# An antibody Fv against a helical surface of ArsR1

The surface covered by this binder was mostly helical, with hydrophobic side chains lying among charged and polar ones. It belonged to the arsenic resistance transcriptional regulator ArsR1, from Clostridia. Every structure and every effect on binding described here was predicted by computation rather than measured.

Target sequence: MDRLQELFKILADETRLRILLLLYRKELCVCEISNILQVSQPKVSRHLAKLRDLGYVRDERQGQWIFYHLRIDNQLSKEILEKIISHIQEYPAALKDLERLSEMEKNKRLCERKNL

Starting Fv: VH: EVQLLESGGGLVQPGGSLRLSCAASGFTFSSYAMSWVRQAPGKGLEWVSSISDSGSTTYYADSVKGRFTISRDNSKNTLYLQMNSLRAEDTAVYYCARINLGSSSSSYPLDVWGQGTTVTVSS VL: QAVLTQPASLSASPGASASLTCTLRSGFNIDVFILYWYQQKPGSPPQYLLRYYSDLLKQQGSGVPSRFSGSKDASANAGILLISGLQSEDEADYYCMINSKGILVFGGGTKLTVL

Modelled complex:
């Protein structure tokens, strides 16, 4: 029960939910997430630290940048998040975030990745 | 073993009606949304209609809206398609397909298909 | 309305790779859709192959060989089905599909010939 309650508390925060939904699409650094969400880098960093400490994301250094990607080792958490993604079209804020990510990729405004 | 078996196809004149049935077995039918998909001879797949697991929500392609009615009877594990005001362009093989909601991850594929039943609308 | 466009045919040699494209109409973003792929052999119903949203959300259909894989080309607004190590049994029609708020949209299909 504690792990289930923890998951819903995590998902209840709009910024954390938007971060998780972006990271389902692509590994991202703090500056990219901050730009897409229109949220300050310190605030994004605090949410990522919480997600990392609870085992929902991992960080990986690639050159001068630290990239965050999803790492969900609980099957129920994984299924719930994937279910949300399957309905993503019903959530305008999430769609707008993904559109901004797509635009940044298209315009080559993403941080440089080691394996390019 | 999960199976879908369509029936009710045949030859009908334009303006006529047919009712297709799809018998489901090997799974909890009431837990799954269902679809009808058709394929005209030599053509591609065309989605026709979908229905939620309870039957409370239905969706229709514009080409059949107002003429076709999807329904289900969960006590009989059966999906239906009532087709009225049939036209020559409705000639196709009609497939019953399961929308998977209960797999290990968030998935809406048409993961199980029947063999199809042929509807021919001709004078 | 969302529209998926596929080339009508594609040929490739046994052992080679085939890359089947599925392009979403301008005004819609392939990145927000889960893209589903189906195989249909003559005289048979379609069979589910796989789905792809991202490298983190993808799923191979039951019994589908690992030489089938999905991806997306965001610059082309397209999904891609890659079939490596082509075998004669891969000769079939291939359809892509999306689910847009309960409306299922199929591509027109690509006939793959293995020569």
């Amino acid at each position: 029960m504690d792990r289930l309650q923890e998951l819903f508390k995590i998902l209840a925060d709009e910024t954390r939910l938007r971060i998780l939904l972006l990271l389902y699409r692509k590994e991202l650094c703090v500056c990219e997430i901050s730009n897409i969400l229109q949220v300050s880098q310190p605030k994004v960093s605090r949410h990522l630290a919480k997600l990392r400490d609870l085992g929902y994301v991992r960080d990986e250094r690639q050159g001068q940048w630290i990239f965050y990607h999803l790492r969900i080792d609980n099957q129920l958490s994984k299924e719930i998040l994937e279910k949300i993604i399957s309905h993503i079209q019903e959530y305008p804020a999430a769609l707008k975030d993904l559109e901004r990510l797509s635009e940044m990729e298209k315009n080559k405004r993403l941080c440089e990745r080691k394996n390019l | 073993e999960v199976q879908l078996l369509e029936s009710g196809g045949g030859l009908v004149q334009p303006g006529g009606s047919l009712r297709l049935s799809c018998a489901a077995s090997g799974f909890t039918f009431s837990s799954y949304a269902m679809s009808w998909v058709r394929q005209a001879p030599g053509k591609g797949l065309e989605w026709v209609s979908s229905i939620s697991d309870s039957g409370s929500t239905t969706y229709y392609a514009d080409s059949v809206k107002g003429r076709f009615t999807i329904s289900r009877d969960n006590s009989k594990n059966t999906l239906y398609l009532q087709m009225n005001s049939l036209r020559a362009e409705d000639t196709a093989v009609y497939y019953c397909a399961r929308i998977n909601l209960g797999s290990s991850s968030s998935s809406y594929p048409l993961d199980v298909w029947g063999q199809g039943t042929t509807v021919t609308v001709s004078s | 309305q969302a529209v998926l466009t596929q080339p009508a045919s594609l040929s490739a040699s046994p052992g080679a790779s085939a890359s089947l494209t599925c392009t979403l109409r301008s005004g819609f973003n392939i990145d927000v859709f889960i893209l589903y792929w189906y195989q249909q052999k003559p005289g048979s119903p379609p069979q589910y192959l796989l789905r792809y949203y991202s490298d983190l959300l993808k799923q191979q259909g039951s019994g589908v060989p690992s030489r089938f894989s999905g991806s997306k080309d965001a610059s082309a607004n397209a999904g891609i089905l890659l079939i490596s190590g082509l075998q004669s049994e891969d000769e079939a029609d291939y359809y892509c599909m999306i689910n847009s708020k309960g409306i299922l949209v199929f591509g027109g299909g690509t006939k793959l010939t293995v020569l």

Binder residues are marked HC for the heavy chain or LC for the light chain, and residues without a chain label belong to the target. Numbering is sequential along each chain. Each candidate was made from, and compared with, the best design so far, called the parent.

At the start, the light chain made most of the contacts. CDR-L1 reached from Arg25 to Ser86, Gln89, Leu95, Leu98 and Ser102, while CDR-L2 covered Tyr24, Arg25, Glu82 and Ile85. CDR-L3 met Gln89, and CDR-H3 lay against Glu82, Ser86 and His87.

## CDR-H3 near Glu82 and His87

The first candidate changed HC Tyr108 to Arg, and computed binding stayed about the same. The tyrosine had rested against Ser86 and His87 and formed a hydrogen bond with the latter, whereas the arginine found no lasting partner. Those contacts apparently contributed little, however useful they looked. The parent was retained.

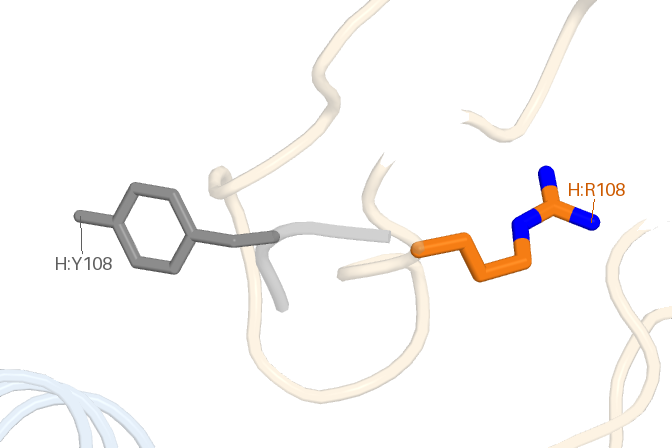
HC Tyr108 to Arg is shown with the old binder overlaid on the new pose, the old side chain gray and the new one orange, and no target residue (blue in other close-ups) near enough to appear. The close-ups each come from a single predicted structure, whose polar contacts are dashed; only those that persist from model to model count as bonds in the text.

Changing HC Ser105 to Lys left the design about as likely to bind, by the model. The serine had only grazed Glu79 and Glu82. A lysine could in principle pair with either carboxylate, but this one made no consistent contact with the target, and the mutation was not kept.

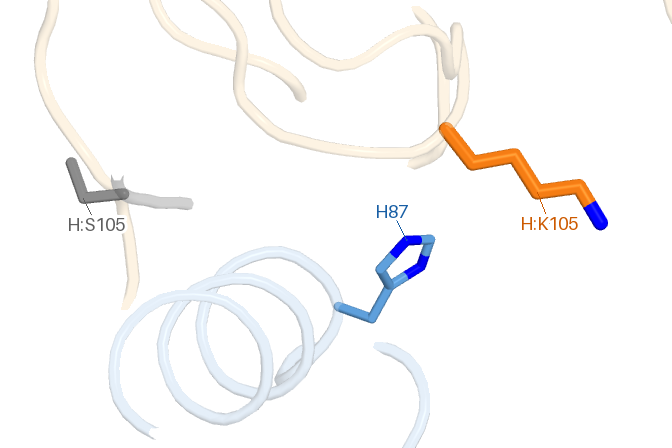
HC Ser105 to Lys is shown near His87, with the old binder overlaid on the new pose.

## The light chain over Tyr24 and Leu95

With LC Leu56 to Met, computed binding went up. The leucine in CDR-L2 had contacted Tyr24; the methionine kept that contact and also reached Leu70, on a strand of the target. Its longer, flexible side chain probably covered this hydrophobic spot more fully. Elsewhere, LC Val32 gained a backbone hydrogen bond to Gln89. This candidate became the parent.

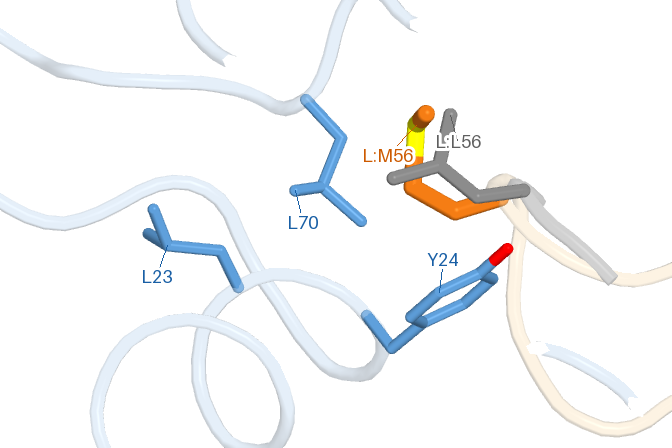
LC Leu56 to Met is shown with Leu23, Tyr24 and Leu70.

The next candidate combined HC Ser103 to Ala, LC Val32 to Ile and LC Leu57 to Phe, and it was far more likely to bind, by the model. HC Ala103 settled against Glu82, where the serine had only brushed Glu79. LC Ile32 kept the valine's contacts with Gln89, Leu95 and Leu98 and extended to Glu99. LC Phe57 met the same residues as the leucine had, Tyr24, Glu82 and Ile85, but with a broad aromatic ring.

The binder also shifted on the target. HC Leu101 gained a backbone hydrogen bond to Ser86 and contact with His87, LC Ile34 reached Ile85, and LC Lys101 left Gln89. Fuller nonpolar packing was a plausible cause of the gain, although this candidate alone could not divide the credit. All three mutations passed into the new parent.

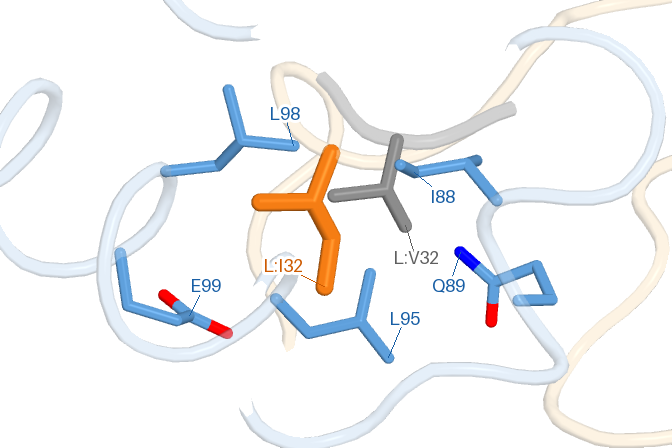
LC Val32 to Ile is shown among Ile88, Gln89, Leu95, Leu98 and Glu99.

## CDR-H3 beside Lys83

Mutating HC Gly102 to Thr lowered computed binding. Both residues made only glancing contact with Lys83, but the backbone hydrogen bond of neighbouring HC Leu101 moved from Ser86 to Lys83. Glycine permits backbone shapes that a branched residue resists, so the threonine may have bent the loop less favorably. The glycine stayed.

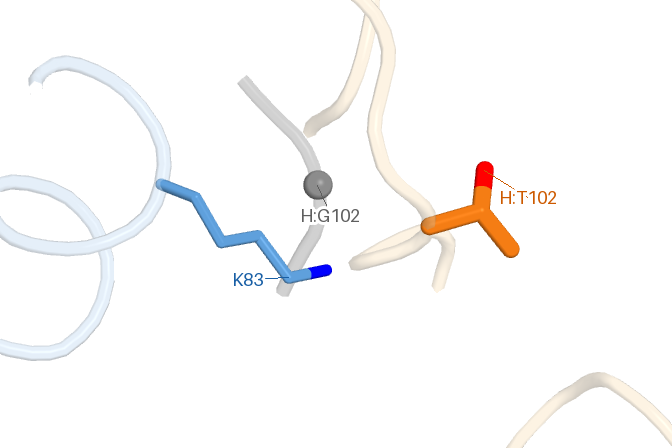
HC Gly102 to Thr is shown beside Lys83.

## The patch around Leu95 and Leu98

A candidate carrying LC Ile32 to Leu, LC Tyr53 to Phe and LC Ser54 to Thr was less likely to bind, by the model. LC Leu32 lost contact with Leu95. LC Phe53 kept Ile85 but exchanged Tyr24 and Arg25 for Leu98. LC Thr54 preserved the hydrogen bond to the Tyr24 backbone and the contact with Arg25, and added packing against Tyr24.

Farther away, HC Leu101 again switched its hydrogen bond from Ser86 to Lys83, HC Ala103 touched Lys83, and LC Asp31 lost its packing against Arg25. Conservative mutations had thus rearranged much of the interface, and none could be blamed individually. All were discarded.

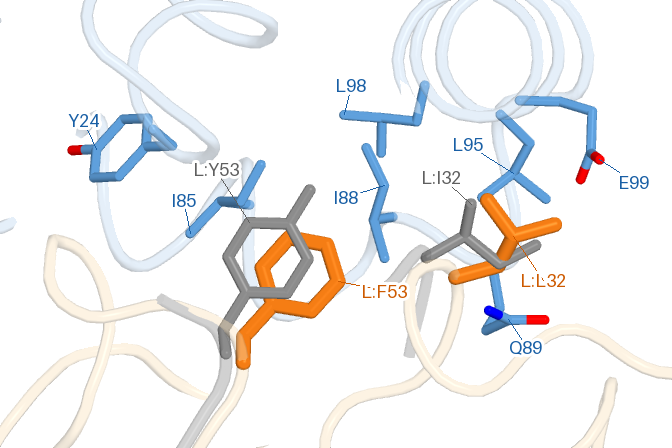
LC Ile32 to Leu and LC Tyr53 to Phe are shown with target residues including Tyr24, Ile85, Leu95 and Leu98.

Computed binding also went down with LC Ile32 to Met. The methionine reached the same target residues as the isoleucine. Around it, however, LC Asn29 lost its hydrogen bond to Ser102 and LC Tyr53 lost Tyr24, while LC Lys101 regained Gln89. The stiffer, branched isoleucine may have held the surrounding loops in better register, and it remained in the parent.

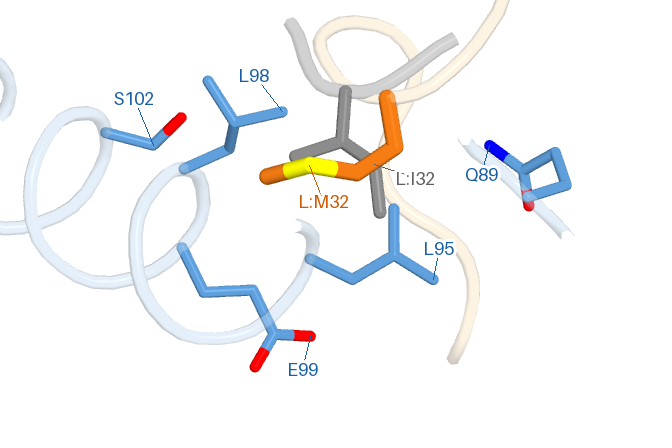
LC Ile32 to Met is shown with Gln89, Leu95, Leu98, Glu99 and Ser102.

## The helix face from Glu82 to Gln89

Together, HC Leu101 to Tyr, HC Gly102 to Trp and LC Phe57 to Val sent computed binding sharply down. The model could no longer place the binder reliably, so the new contacts could not be read. Bulky rings may have crowded CDR-H3 near Lys83, Ser86 and His87, and the small valine may have left a gap beside Tyr24 and Ile85. These possibilities could not be separated, and the parent stood.

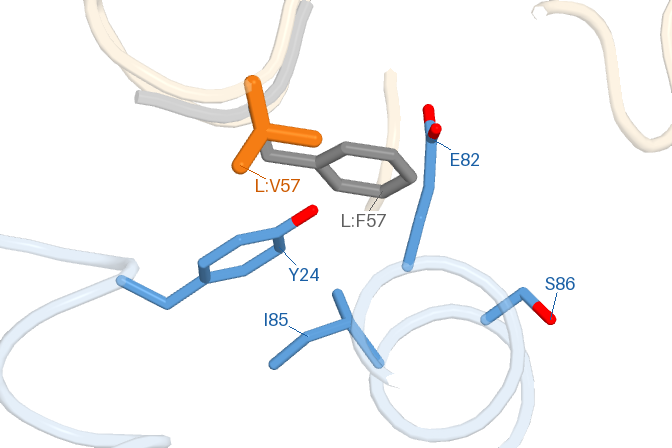
LC Phe57 to Val is shown with Tyr24, Glu82, Ile85 and Ser86.

Reverting LC Phe57 to Leu made the design less likely to bind, by the model. The leucine still touched Tyr24, Glu82 and Ile85, but HC Leu101 lost its hold on Ser86 and His87. LC Ile32 lost its backbone hydrogen bond to Gln89, which instead bonded to the backbone of LC Asn99 and touched LC Lys101, as at the start.

This reversion isolated one mutation of the earlier successful trio and showed that the phenylalanine contributed in this background. Its ring probably supported the shifted pose, and it was kept.

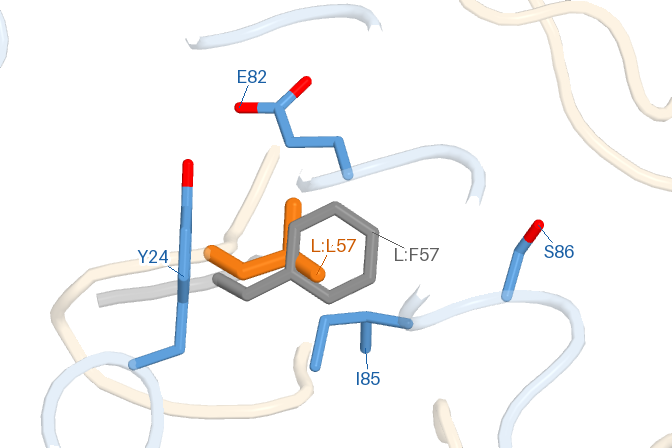
LC Phe57 to Leu is shown against Tyr24, Glu82, Ile85 and Ser86.

After LC Ile34 was changed to Tyr, computed binding fell steeply. The isoleucine had sat against Ile85 and Ser86, whereas the tyrosine candidate gave no dependable arrangement of the complex. The space against the helix was probably too tight for a long, rigid ring. The mutation was dropped.

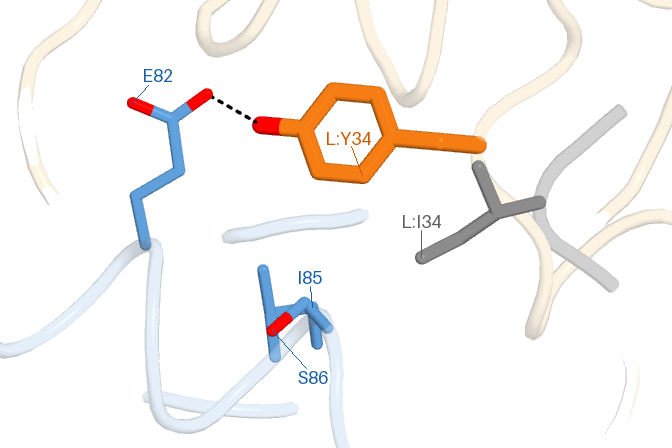
LC Ile34 to Tyr is shown with Glu82, Ile85 and Ser86.

The mutation LC Phe33 to Leu brought computed binding down. Either side chain lay against Gln89, so the contact changes appeared elsewhere. LC Asp31 gained a backbone hydrogen bond to Arg25 and packing against Ser102, but HC Leu101 lost its bond to Ser86, HC Ala103 left Glu82, and LC Tyr53 left Tyr24. The ring, which was retained, seemed to help seat both chains.

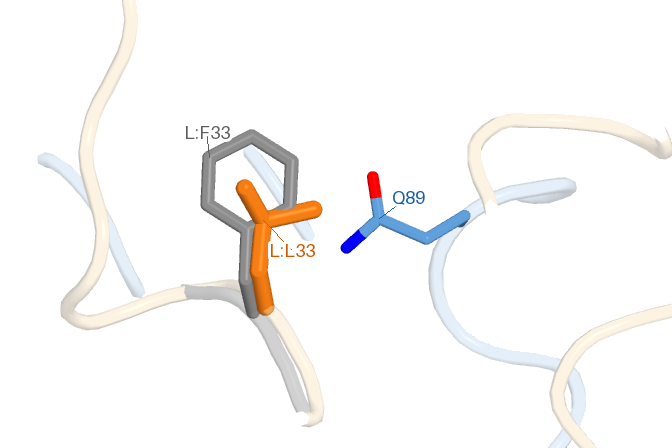
LC Phe33 to Leu is shown next to Gln89.

With LC Phe57 to Tyr, the model judged binding less likely. The ring kept its contacts with Tyr24, Glu82 and Ile85, and the tyrosine even added a hydrogen bond to Ser86, so the contacts did not explain the decline. One possibility was that stripping water from the hydroxyl cost more than the bond returned. The parent was unchanged.

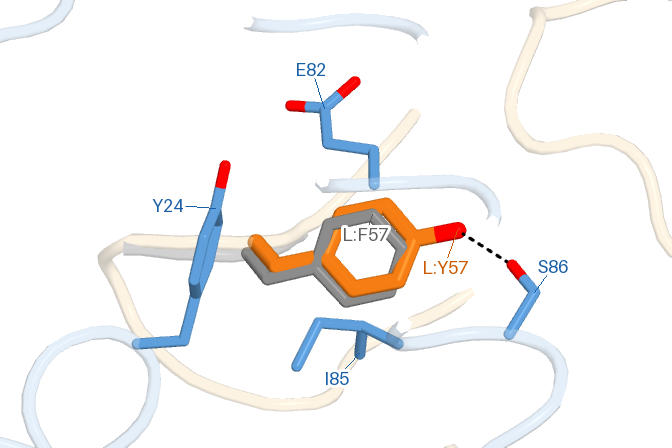
LC Phe57 to Tyr is shown among Tyr24, Glu82, Ile85 and Ser86.

## The light chain from Gln89 to Ser102

The combination of LC Asn29 to His, LC Ile32 to Thr and LC Ser54 to Ile was far less likely to bind, by the model. In the parent, LC Asn29 had formed hydrogen bonds with Glu99 and Ser102, LC Ile32 had covered Leu95 and Leu98, and LC Ser54 had bonded to the Tyr24 backbone. The candidate could not be positioned with any certainty. Disruption at any of these sites might have been responsible, and none of the mutations was carried forward.

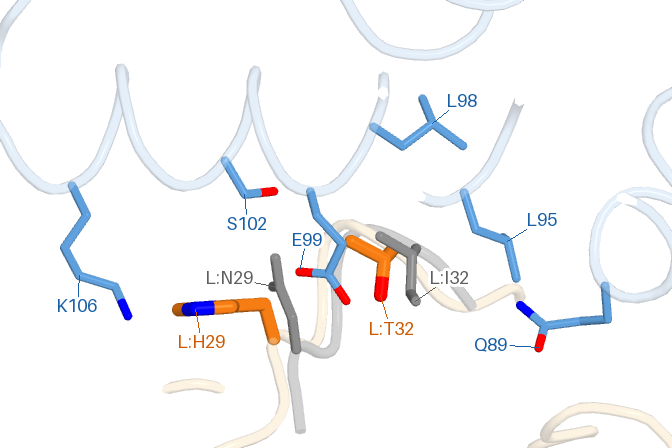
LC Ile32 to Thr and LC Asn29 to His are overlaid on the parent's pose, near Gln89, Leu95, Leu98, Glu99, Ser102 and Lys106.

On its own, LC Ile32 to Asn caused a large drop in computed binding. Again the model found no trustworthy placement. Asparagine is close to isoleucine in size, but its amide needs hydrogen-bond partners that the side chains of Leu95 and Leu98 cannot supply. Together with the milder loss for methionine, this suggested that the site favored both a nonpolar side chain and a particular shape. The isoleucine stayed.

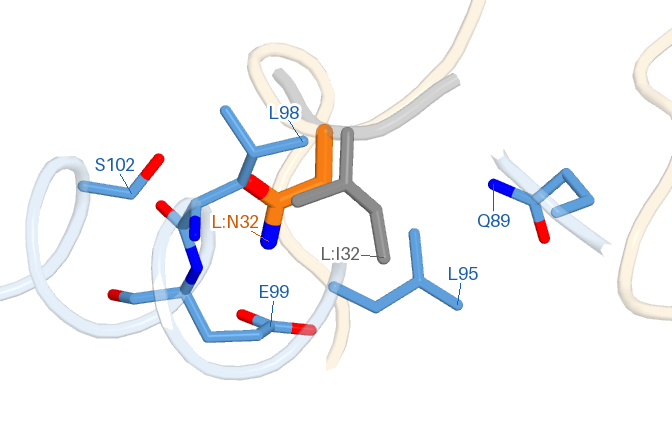
LC Ile32 to Asn is overlaid on the parent's pose, with Gln89, Leu95, Leu98, Glu99 and Ser102.

When LC Asn99 was mutated to Leu, computed binding went up. This CDR-L3 position only skimmed Gln89 before and after, and the contact gained lay elsewhere, between LC Asn29 and the target's Glu99. Direct contacts therefore explained little, though the leucine may have steadied the neighbouring loop. This candidate became the parent.

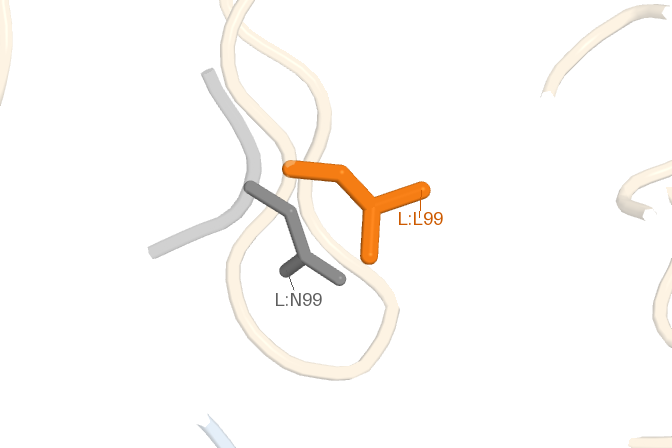
LC Asn99 to Leu is shown with no target residue close enough to be drawn.

## The interface as a whole

The best design carried HC Ser103 to Ala, LC Val32 to Ile, LC Leu56 to Met, LC Leu57 to Phe and LC Asn99 to Leu. By the model, it was far more likely to bind than the starting Fv.

Final Fv: VH: EVQLLESGGGLVQPGGSLRLSCAASGFTFSSYAMSWVRQAPGKGLEWVSSISDSGSTTYYADSVKGRFTISRDNSKNTLYLQMNSLRAEDTAVYYCARINLGASSSSYPLDVWGQGTTVTVSS VL: QAVLTQPASLSASPGASASLTCTLRSGFNIDIFILYWYQQKPGSPPQYLLRYYSDMFKQQGSGVPSRFSGSKDASANAGILLISGLQSEDEADYYCMILSKGILVFGGGTKLTVL

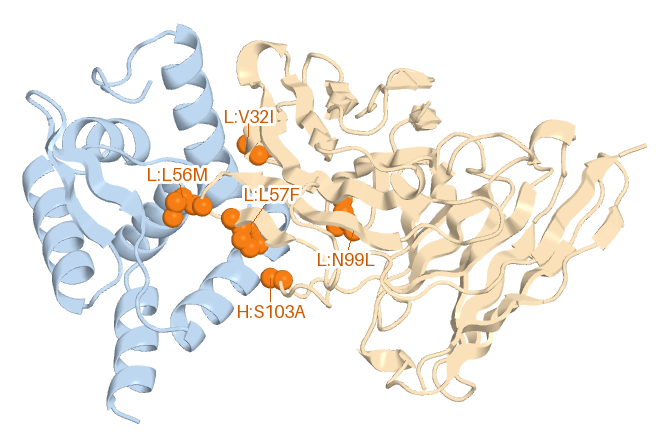
The whole final complex is shown with the target pale blue, the binder pale orange and the side chains that differ from the start as orange spheres.

The predictions favored an interface carried by closely fitted nonpolar residues of the light chain. These were isoleucine at LC 32 over Leu95 and Leu98, phenylalanine at LC 33 against Gln89, isoleucine at LC 34 against Ile85 and Ser86, methionine at LC 56 spanning Tyr24 and Leu70, and phenylalanine at LC 57 beside Tyr24, Glu82 and Ile85. Leucine was preferred to asparagine at LC 99, probably for an indirect reason.

Around this core, LC Asn29, LC Asp31 and LC Ser54 supplied hydrogen bonds, LC Asp31 formed a salt bridge with Arg25, and LC Tyr53 and HC Ala103 added packing, although none was tested alone. In CDR-H3, the predictions favored glycine over threonine at HC 102, and several weaker candidates had lost the backbone bond from HC Leu101 to Ser86.

Positive charges at HC 105 or HC 108 brought no predicted gain. The changes to avoid, by the model, were a polar or more flexible side chain at LC 32, a bulky ring at LC 34, loss of the ring at LC 33 or LC 57, and an added hydroxyl at LC 57.